# Antibody variants against an Actinomycetota nuclear transport factor 2 family protein

The target was a nuclear transport factor 2 family protein from Actinomycetota: MAEPEIERLLARYCQRCDDGDWEAFAELFAVDARFVVMGRTSEGRAAIRAFLEGSMPPERRGKHLIAQSDVEVDASGDTAFAVTDFTFVAKVDGGYAITSAGRYHDDLRRDAGGEWRFARREIRFL

The starting antibody Fv, numbered sequentially along each chain: VH: EVQLQESGAELMKPGASVKISCKATGYDLRLAGNEWIKQRPGHSLEWIGEIFPFLDLTYYNEKVKGKVTFTADASSNTAYMQLSSLTSEDSAVYYCARTSDDGIYWGQGTTLTVSS VL: DIELTQSPATLSVTPGDSVSLSCRASQSVGYNLHWYQQKSHESPRLLIKYADELQSGIPSRFSGSGSGTDFTLSINSVETEDFGVYFCQQKYGLPYTFGGGTKLDIK

Structure prediction before any mutation:
């Protein structure tokens, strides 16, 4: 059974990225987190923000839509693994189009204050 | 399985432009990052930049600003690097490469000679 | 740009010797320091990633250590096929940069 806090974290990634709220977006990640896409690893909040902000300038923004996540919390209750399918919807002439789809592979960690954060997110596009 | 095959050696005159190709097999070039690295004879390796075609992202080393343009063609699964306004300092071997979590795959290198 | 200084520039050894090659960064790169071997007329070959992780397929006589600004590549019992030039690379900050190289000559 997925933790409500983990589900909230997964949703907030999409919303904060879509809104360009990069300061709040970076806080979703552990200070030593890794973000992996297409062979590139970004380490730490500043590098992760710089990469995502570079890929999502205002003119490219749309909506990341996620399906229900397959979440496994380990016996300690302090780490978890999640696999989540996503699609990205962009505004185009005459409406909206799905322009990408893929899967998030996440390692999640509860910090000392009890907040869940991404320790690692890998994006695999379809 | 994964292979990067670069175009053959080029002999060019100063002031010309050249386009070096890097054909990928074993993966979809658009869904991966592609890097370019320069090596002049007797010198170290110099990172030129990288392109992420699916993400429409390109990063250039500031030292090559205005010299280099990266493109990619999905139909041929090929990445390109164009160098403009060639000088003798552009004479080098140019490598394309693909970086992944478990290593890096290199092309065989393209030798570019710029001579008067 | 983060500069990497390699030393020595050239090292001549007899097969069977053990050697250490140095790479020093102008600012901290954490563990994001990688080692390559390049033989004449060949593409570089990755040996060590993230300072101390041996790349798959690389002989165990190669090892890496260090963090921050000071890094070492060690070759235990050098073999004749180890002849070539060794480069360090940082991928901590853009632009990514390489050291000037250490040439390993086998006598």
């Amino acid at each position: 059974m997925a933790e409500p806090e983990i589900e909230r974290l997964l949703a907030r990634y999409c919303q904060r990225c879509d809104d360009g709220d990069w300061e709040a977006f970076a806080e979703l990640f552990a200070v030593d987190a890794r973000f992996v896409v297409m062979g590139r690893t970004s380490e730490g909040r500043a590098a992760i923000r710089a990469f995502l902000e570079g890929s999502m300038p205002p003119e490219r923004r749309g909506k990341h839509l996620i399906a229900q996540s397959d979440v496994e919390v380990d016996a300690s209750g302090d780490t978890a693994f999640a696999v989540t399918d996503f699609t990205f919807v962009a505004k185009v002439d005459g409406g909206y189009a799905i322009t990408s789809a893929g899967r998030y592979h996440d390692d999640l960690r509860r910090d000392a204050g009890g907040e869940w954060r991404f320790a690692r997110r890998e994006i695999r596009f379809l | 399985e994964v292979q990067l095959q670069e175009s053959g050696a080029e002999l060019m005159k100063p002031g010309a432009s050249v386009k070096i190709s890097c054909k990928a097999t074993g993966y979809d070039l658009r869904l991966a990052g592609n890097e370019w690295i320069k090596q002049r004879p007797g010198h170290s390796l110099e990172w030129i930049g990288e392109i992420f075609p699916f993400l429409d992202l390109t990063y250039y080393n500031e030292k090559v600003k205005g010299k280099v343009t990266f493109t990619a063609d999905a139909s041929s699964n090929t990445a390109y690097m164009q160098l403009s306004s060639l000088t003798s300092e552009d004479s080098a071997v140019y490598y394309c490469a693909r970086t992944s979590d478990d290593g890096i795959y290199w092309g065989q290198g393209t030798t570019l000679t710029v001579s008067s | 740009d983060i500069e990497l200084t390699q030393s020595p520039a050239t090292l001549s050894v007899t097969p069977g010797d053990s050697v250490s090659l140095s790479c020093r960064a102008s600012q901290s790169v954490g563990y994001n320091l990688h080692w390559y071997q390049q033989k004449s007329h060949e593409s570089p070959r990755l040996l060590i990633k993230y300072a101390d992780e041996l790349q798959s397929g690389i002989p165990s006589r190669f090892s890496g250590s260090g963090s921050g600004t000071d890094f070492t590549l060690s070759i235990n019992s050098v073999e004749t096929e180890d002849f070539g030039v060794y480069f360090c690379q940082q991928k901590y900050g853009l632009p990514y940069t390489f050291g000037g190289g250490t040439k390993l000559d086998i006598k």

None of these antibodies was made or assayed, so all structures and binding effects are computed predictions.

## Variant 1: heavy-chain F54L/D56R and light-chain Y92K

Heavy-chain F54L/D56R with light-chain Y92K made predicted binding much stronger. In CDR-L3, K92 formed a salt bridge with target E43 where tyrosine had made no steady contact, and light-chain Y96 settled against target R40. In CDR-H2, L54 kept the phenylalanine's hydrophobic contacts with target M38 and F125 but lost target S100. Heavy-chain R56 still lay against target R60, although a salt bridge had given way to like charges. The new bridge to E43 may have helped, but the changes were not separated. All three entered the template.

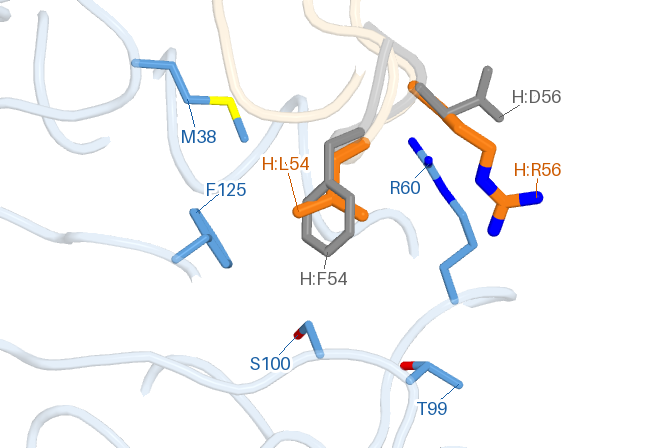
Heavy-chain F54L/D56R near target M38, R60 and F125, with old side chains gray, new ones orange and target residues blue. Each close-up shows one of several predicted models, with close polar atoms joined by dashes; only those that persist from model to model count as bonds in the text.

## Variant 2: heavy-chain D101N

In the heavy-chain D101N variant, predicted recognition of the target improved over the template. The CDR-H3 aspartate had sat close to another acid, target E122. Asparagine hydrogen-bonded to that glutamate and to the backbone of target M38, G39 and I123, while resting against V36 and V37. Its neighbor, heavy-chain D102, gained a salt bridge with target R124.

Replacing a repelled charge with an amide that both donates and accepts hydrogen bonds probably outweighed the losses: heavy-chain G33's backbone bond to target M38, and heavy-chain L55's contact with target F125. The change was kept.

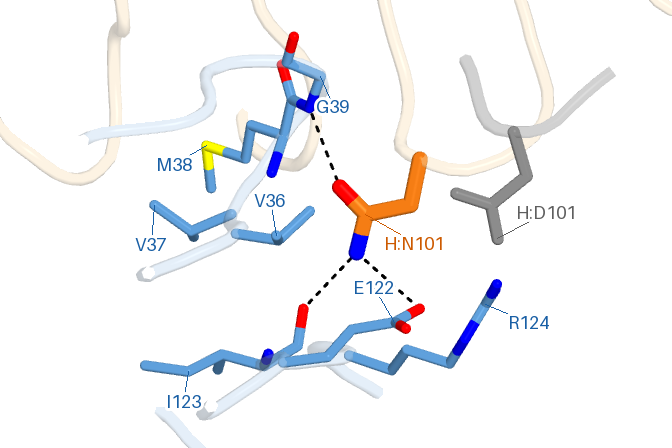
Heavy-chain D101N among target M38, G39, E122 and I123.

## Variant 3: heavy-chain F52E/R56T/N101Q

The heavy-chain F52E/R56T/N101Q variant showed far poorer predicted binding. It could not be placed reliably on the target, so only the old contacts offered clues. Heavy-chain F52 had covered target M38 and R40, R56 had lain along target R60, and N101 had held the polar network around target E122. A carboxylate beside methionine or an overlong amide could each have been disruptive, but blame could not be assigned. The template stood.

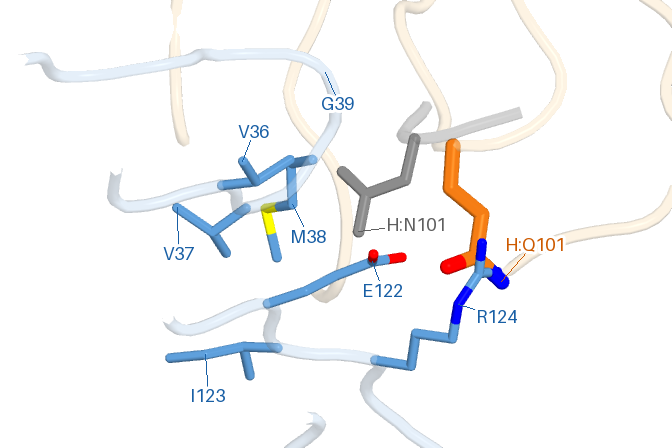
Heavy-chain N101Q, laid onto the earlier design's pose, near target M38, G39, E122 and I123.

## Variant 4: light-chain Y50N

When introduced into CDR-L2, light-chain Y50N had essentially no effect on predicted binding. Tyrosine had hydrogen-bonded to target T41, whereas the shorter asparagine found no lasting partner. Light-chain N32 meanwhile gained a hydrogen bond to target E43, on the same strand, which perhaps compensated. Y50 was retained.

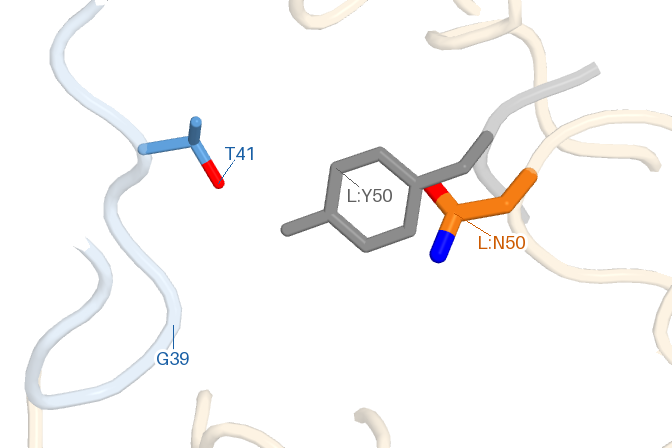
Light-chain Y50N near target G39 and T41.

## Variant 5: heavy-chain L57I

Versus the template, the heavy-chain L57I variant was predicted to be the weaker binder. Both isomers in CDR-H2 met the target helix at F51, G54 and S55, but the salt bridge from heavy-chain E50 to target R40 disappeared. Branching nearer the backbone may have shifted the loop's fit, although the local contacts showed no cause. Leucine stayed.

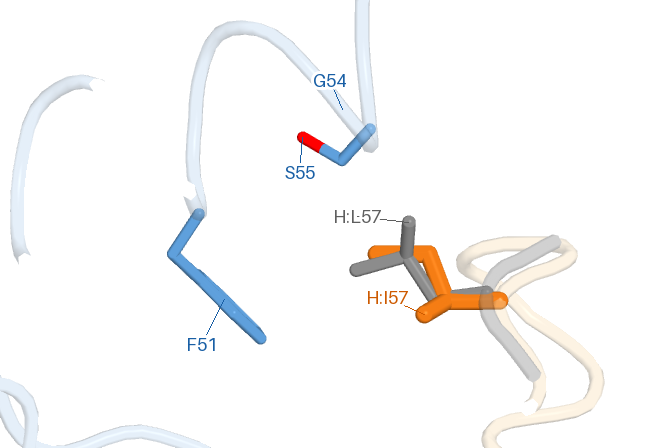
Heavy-chain L57I against target F51, G54 and S55.

## Variant 6: heavy-chain S100P

With heavy-chain S100P, the antibody was expected to bind less readily. The CDR-H3 serine had only grazed target M38 and G39, and proline grazed G39 alone. Heavy-chain G33 recovered its backbone bond to target M38, but heavy-chain D102 lost its salt bridge with target R124. Proline's restricted backbone may have altered how the loop presented the following residues. It was not adopted.

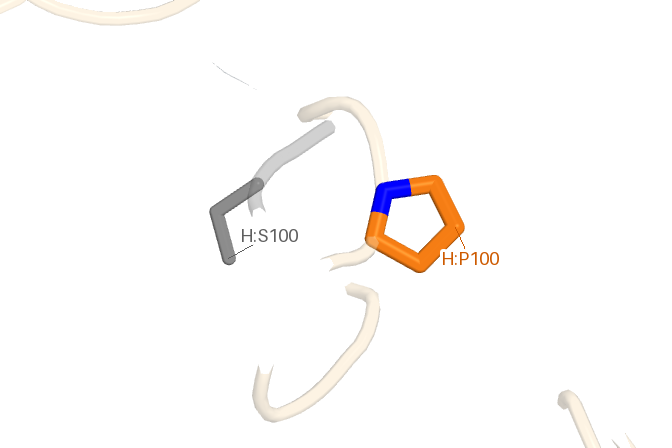
Heavy-chain S100P, with the old binder laid onto the new pose and no target residue close enough to draw.

## Variant 7: heavy-chain Y59H

Heavy-chain Y59H made modelled binding weaker. The CDR-H2 tyrosine had rested against target R40, which the smaller histidine hardly reached. A broad aromatic ring is a good partner for arginine, and its loss was apparently not repaid by closer contact between light-chain Y50 and target T41. The template kept Y59.

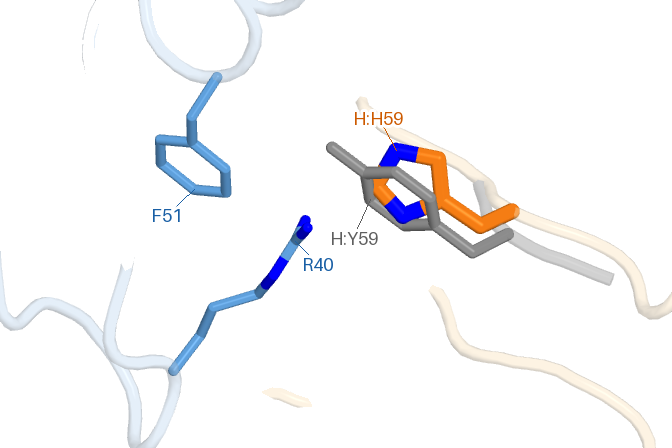
Heavy-chain Y59H near target R40 and F51.

## Variant 8: heavy-chain S100G

In the heavy-chain S100G variant, computed recognition was poorer than in the template. Glycine, like serine, only brushed target M38 and G39. However, heavy-chain N101 lost its close fit against target V37 and E122, and the bridge from heavy-chain E50 to target R40 broke, although heavy-chain L55 regained target F125. Since both proline and glycine fared worse, serine probably helped maintain the shape of CDR-H3. It stayed.

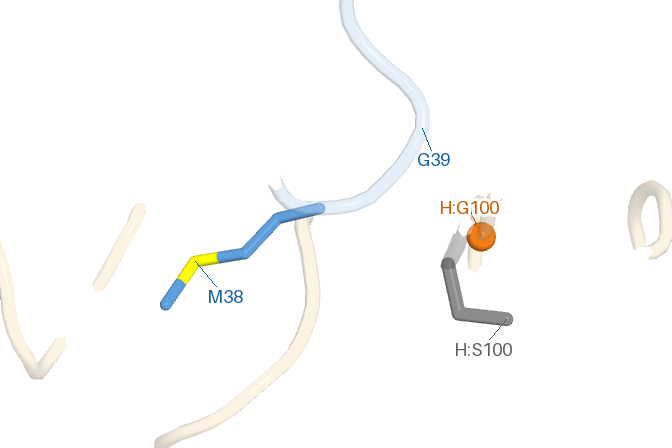
Heavy-chain S100G beside target M38 and G39.

## Variant 9: light-chain Y96K

The light-chain Y96K variant showed poorer predicted binding. The CDR-L3 tyrosine had both leaned on target R40 and hydrogen-bonded to it, while lysine held no stable contact. Losing those interactions was the likely cost, and the change was dropped.

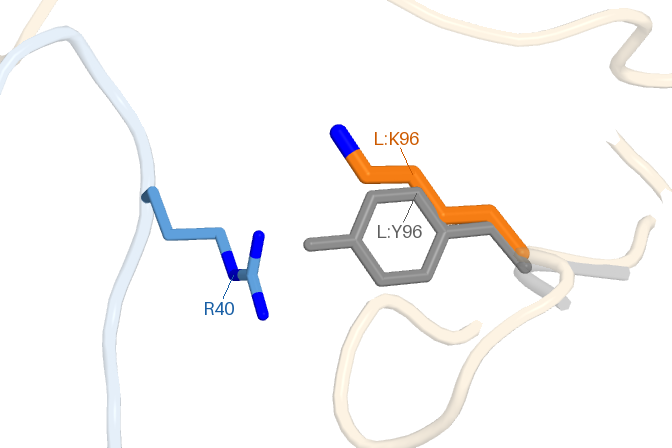
Light-chain Y96K near target R40.

## Variant 10: heavy-chain R30K/D102T and light-chain N32Y

Introduced together, heavy-chain R30K/D102T and light-chain N32Y impaired predicted binding. In CDR-H1, lysine skimmed target M38 as arginine had. In CDR-L1, Y32 went beyond asparagine's slight touch on target T41, lying against T41 and E43 and hydrogen-bonding to the latter. Heavy-chain L55 also regained target F125.

Against that, heavy-chain T102 could not replace the salt bridge to target R124, heavy-chain N101 lost target V37 and its bond to I123, and light-chain Y50 lost its bond to target T41. Weakened CDR-H3 anchoring was a plausible cause, though not an isolated one. None was kept.

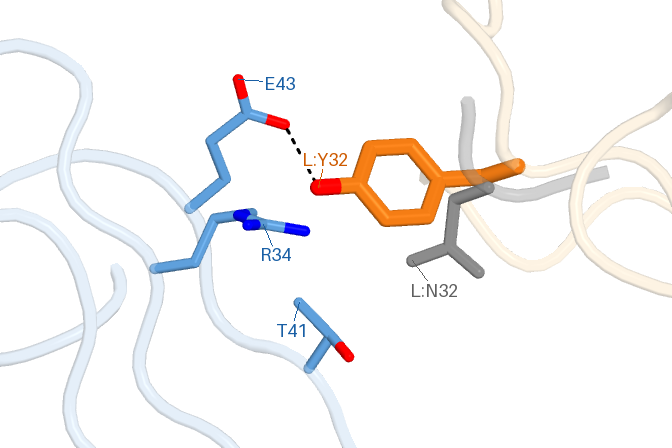
Light-chain N32Y near target T41 and E43.

## Variant 11: heavy-chain L55K

Compared with the template, the heavy-chain L55K variant was predicted to be a far weaker binder. No dependable bound arrangement emerged. The CDR-H2 leucine had nestled against target M38 and F51, with its backbone hydrogen-bonded to target R60. Lysine would bring a positive charge into that hydrophobic patch, near an arginine, which probably explains the severity. Leucine remained.

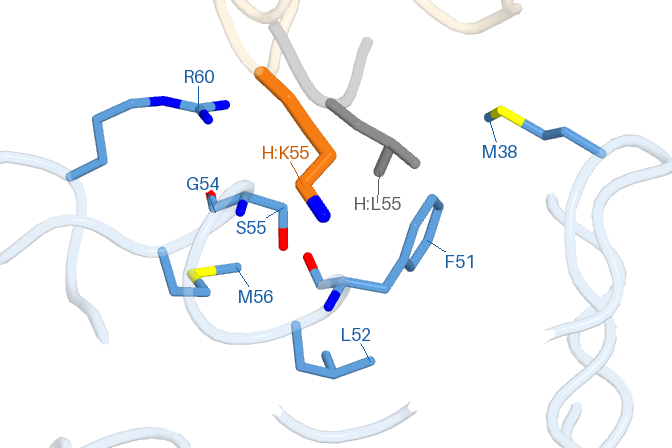
Heavy-chain L55K, laid onto the earlier design's pose, near target M38, F51 and R60.

## Variant 12: heavy-chain L31I

Carrying heavy-chain L31I, the antibody was expected to bind about as before. The CDR-H1 leucine had lightly touched target M38, F125 and L126, and isoleucine sat more firmly against F125. This edge of the hydrophobic patch seemed to accept either isomer, and the template was left alone.

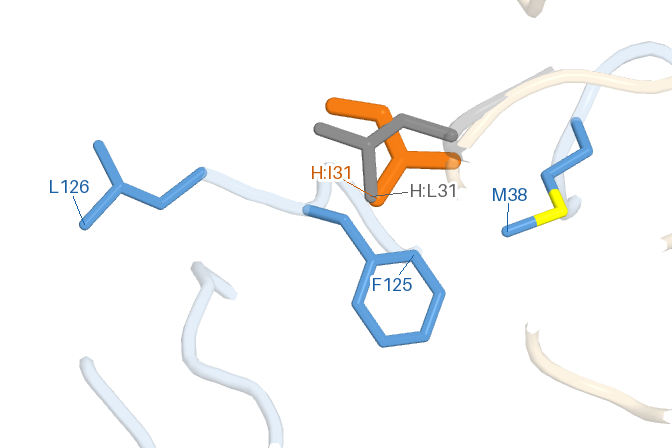
Heavy-chain L31I near target M38, F125 and L126.

## Variant 13: light-chain L94D

Light-chain L94D made predicted binding stronger. The CDR-L3 leucine had scarcely met target R40, whereas aspartate formed a salt bridge with it, so the arginine now had an acidic partner from each antibody chain. Heavy-chain L55 regained target F125, and heavy-chain N101 slipped away from target V37. Matching the arginine's charge was the likeliest source of the gain, and D94 joined the template.

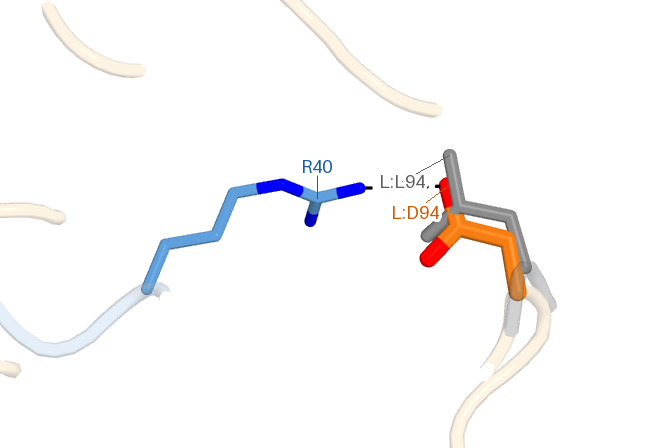
Light-chain L94D beside target R40.

## Variant 14: light-chain Y96R

In the light-chain Y96R variant, predicted recognition about equalled that of the template. A hydrogen bond to target R40 gave way to a like charge close by, so the contacts did not explain the tolerance. Light-chain D94, absent when lysine was tried here, may have buffered the charge. Y96 was retained.

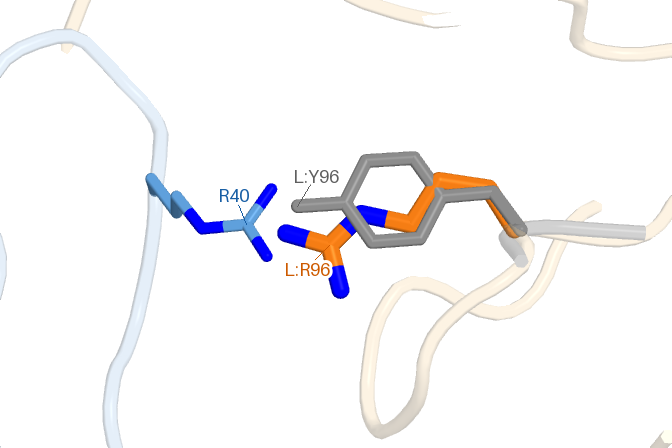
Light-chain Y96R beside target R40.

## Variant 15: heavy-chain R30K/L54R/Y59F

The heavy-chain R30K/L54R/Y59F variant showed poorer modelled binding. Heavy-chain K30 again only skimmed target M38. R54 preserved leucine's contacts with target M38, F125 and R60 and added a hydrogen bond to the backbone of target T99. Heavy-chain F59 stayed against target R40 and also reached F51. The only contact lost was between heavy-chain L55 and target F125. Charge at the hydrophobic patch may have been costly, but the contacts singled out no culprit. The template was unchanged.

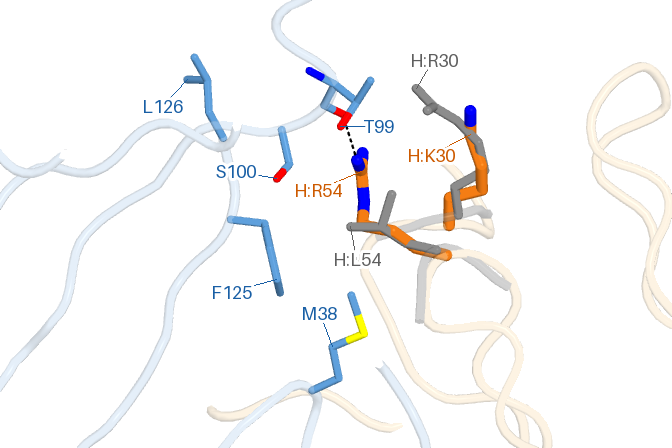
Heavy-chain L54R/R30K near target M38, T99 and F125.

## Variant 16: heavy-chain L57A

Placed in this template, heavy-chain L57A severely impaired predicted binding. Leucine had spanned target F51, G54 and S55, while alanine managed only a faint touch on S55. Heavy-chain L54 lost its backbone bond to target R60. New contacts from that residue to target S100, and from heavy-chain Y59 to target F51, did not compensate. Taken with isoleucine, this suggested that the helix needed both leucine's bulk and its shape. L57 stayed.

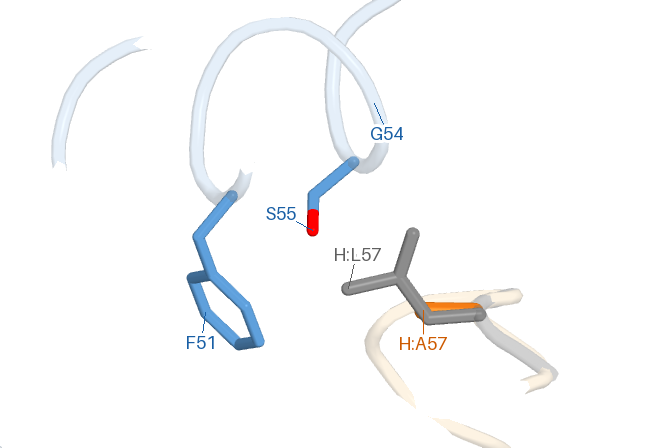
Heavy-chain L57A facing target F51, G54 and S55.

## Variant 17: light-chain N32K

Against the template, the light-chain N32K variant was predicted to be the weaker binder. Asparagine had only brushed target T41 and E43, whereas lysine pressed against T41 and formed a salt bridge with E43. Light-chain Y50 lost its hydrogen bond to target T41, as it had in the variant containing N32Y. A larger residue may crowd this spot, and E43 already had a partner in light-chain K92. The change was not kept.

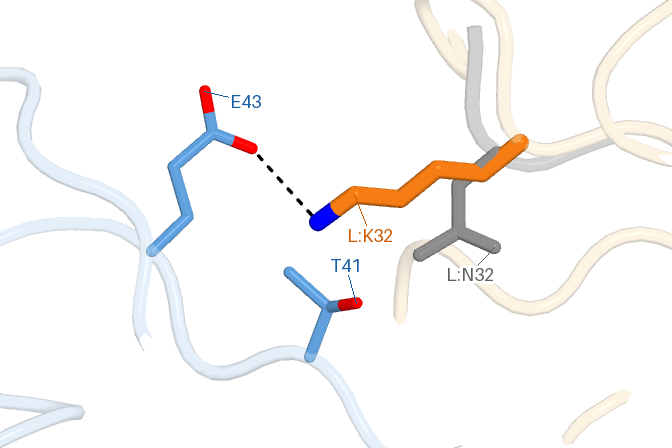
Light-chain N32K near target T41 and E43.

## The final design and what the target wants

The best design was variant 13, carrying heavy-chain F54L/D56R/D101N and light-chain Y92K/L94D. It was predicted to bind far better than the start, with a confidently modelled interface.

Its sequence was: VH: EVQLQESGAELMKPGASVKISCKATGYDLRLAGNEWIKQRPGHSLEWIGEIFPLLRLTYYNEKVKGKVTFTADASSNTAYMQLSSLTSEDSAVYYCARTSNDGIYWGQGTTLTVSS VL: DIELTQSPATLSVTPGDSVSLSCRASQSVGYNLHWYQQKSHESPRLLIKYADELQSGIPSRFSGSGSGTDFTLSINSVETEDFGVYFCQQKKGDPYTFGGGTKLDIK

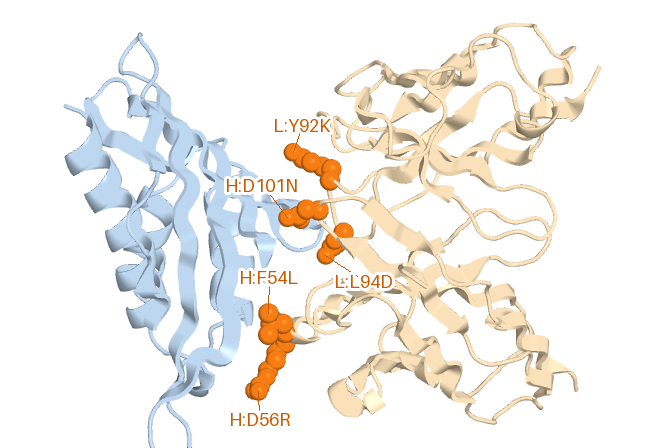
The whole final complex, with the target pale blue, the binder pale orange and side chains that differ from the start as orange spheres.

The predictions favored hydrophobic CDR-H2 side chains over target M38, F51 and F125: heavy-chain F52, L54, L55 and L57, with the clearest evidence for leucine at 55 and 57. In CDR-H3, they favored a neutral asparagine at 101 to bond with target E122 and the nearby backbone, flanked by S100 and by D102 paired with target R124. Target R40 was best served by acids, heavy-chain E50 and light-chain D94, together with the ring of heavy-chain Y59. Light-chain K92 paired with target E43, while light-chain Y50 and Y96 supplied hydrogen bonds that some substitutions could forgo.

The predictions argued against an acid at heavy-chain 101, lysine at heavy-chain 55 or light-chain 96, a smaller or differently branched residue at heavy-chain 57, histidine at heavy-chain 59, and proline or glycine at heavy-chain 100. They also favored keeping light-chain 32 small, since even a new salt bridge there did not improve the design.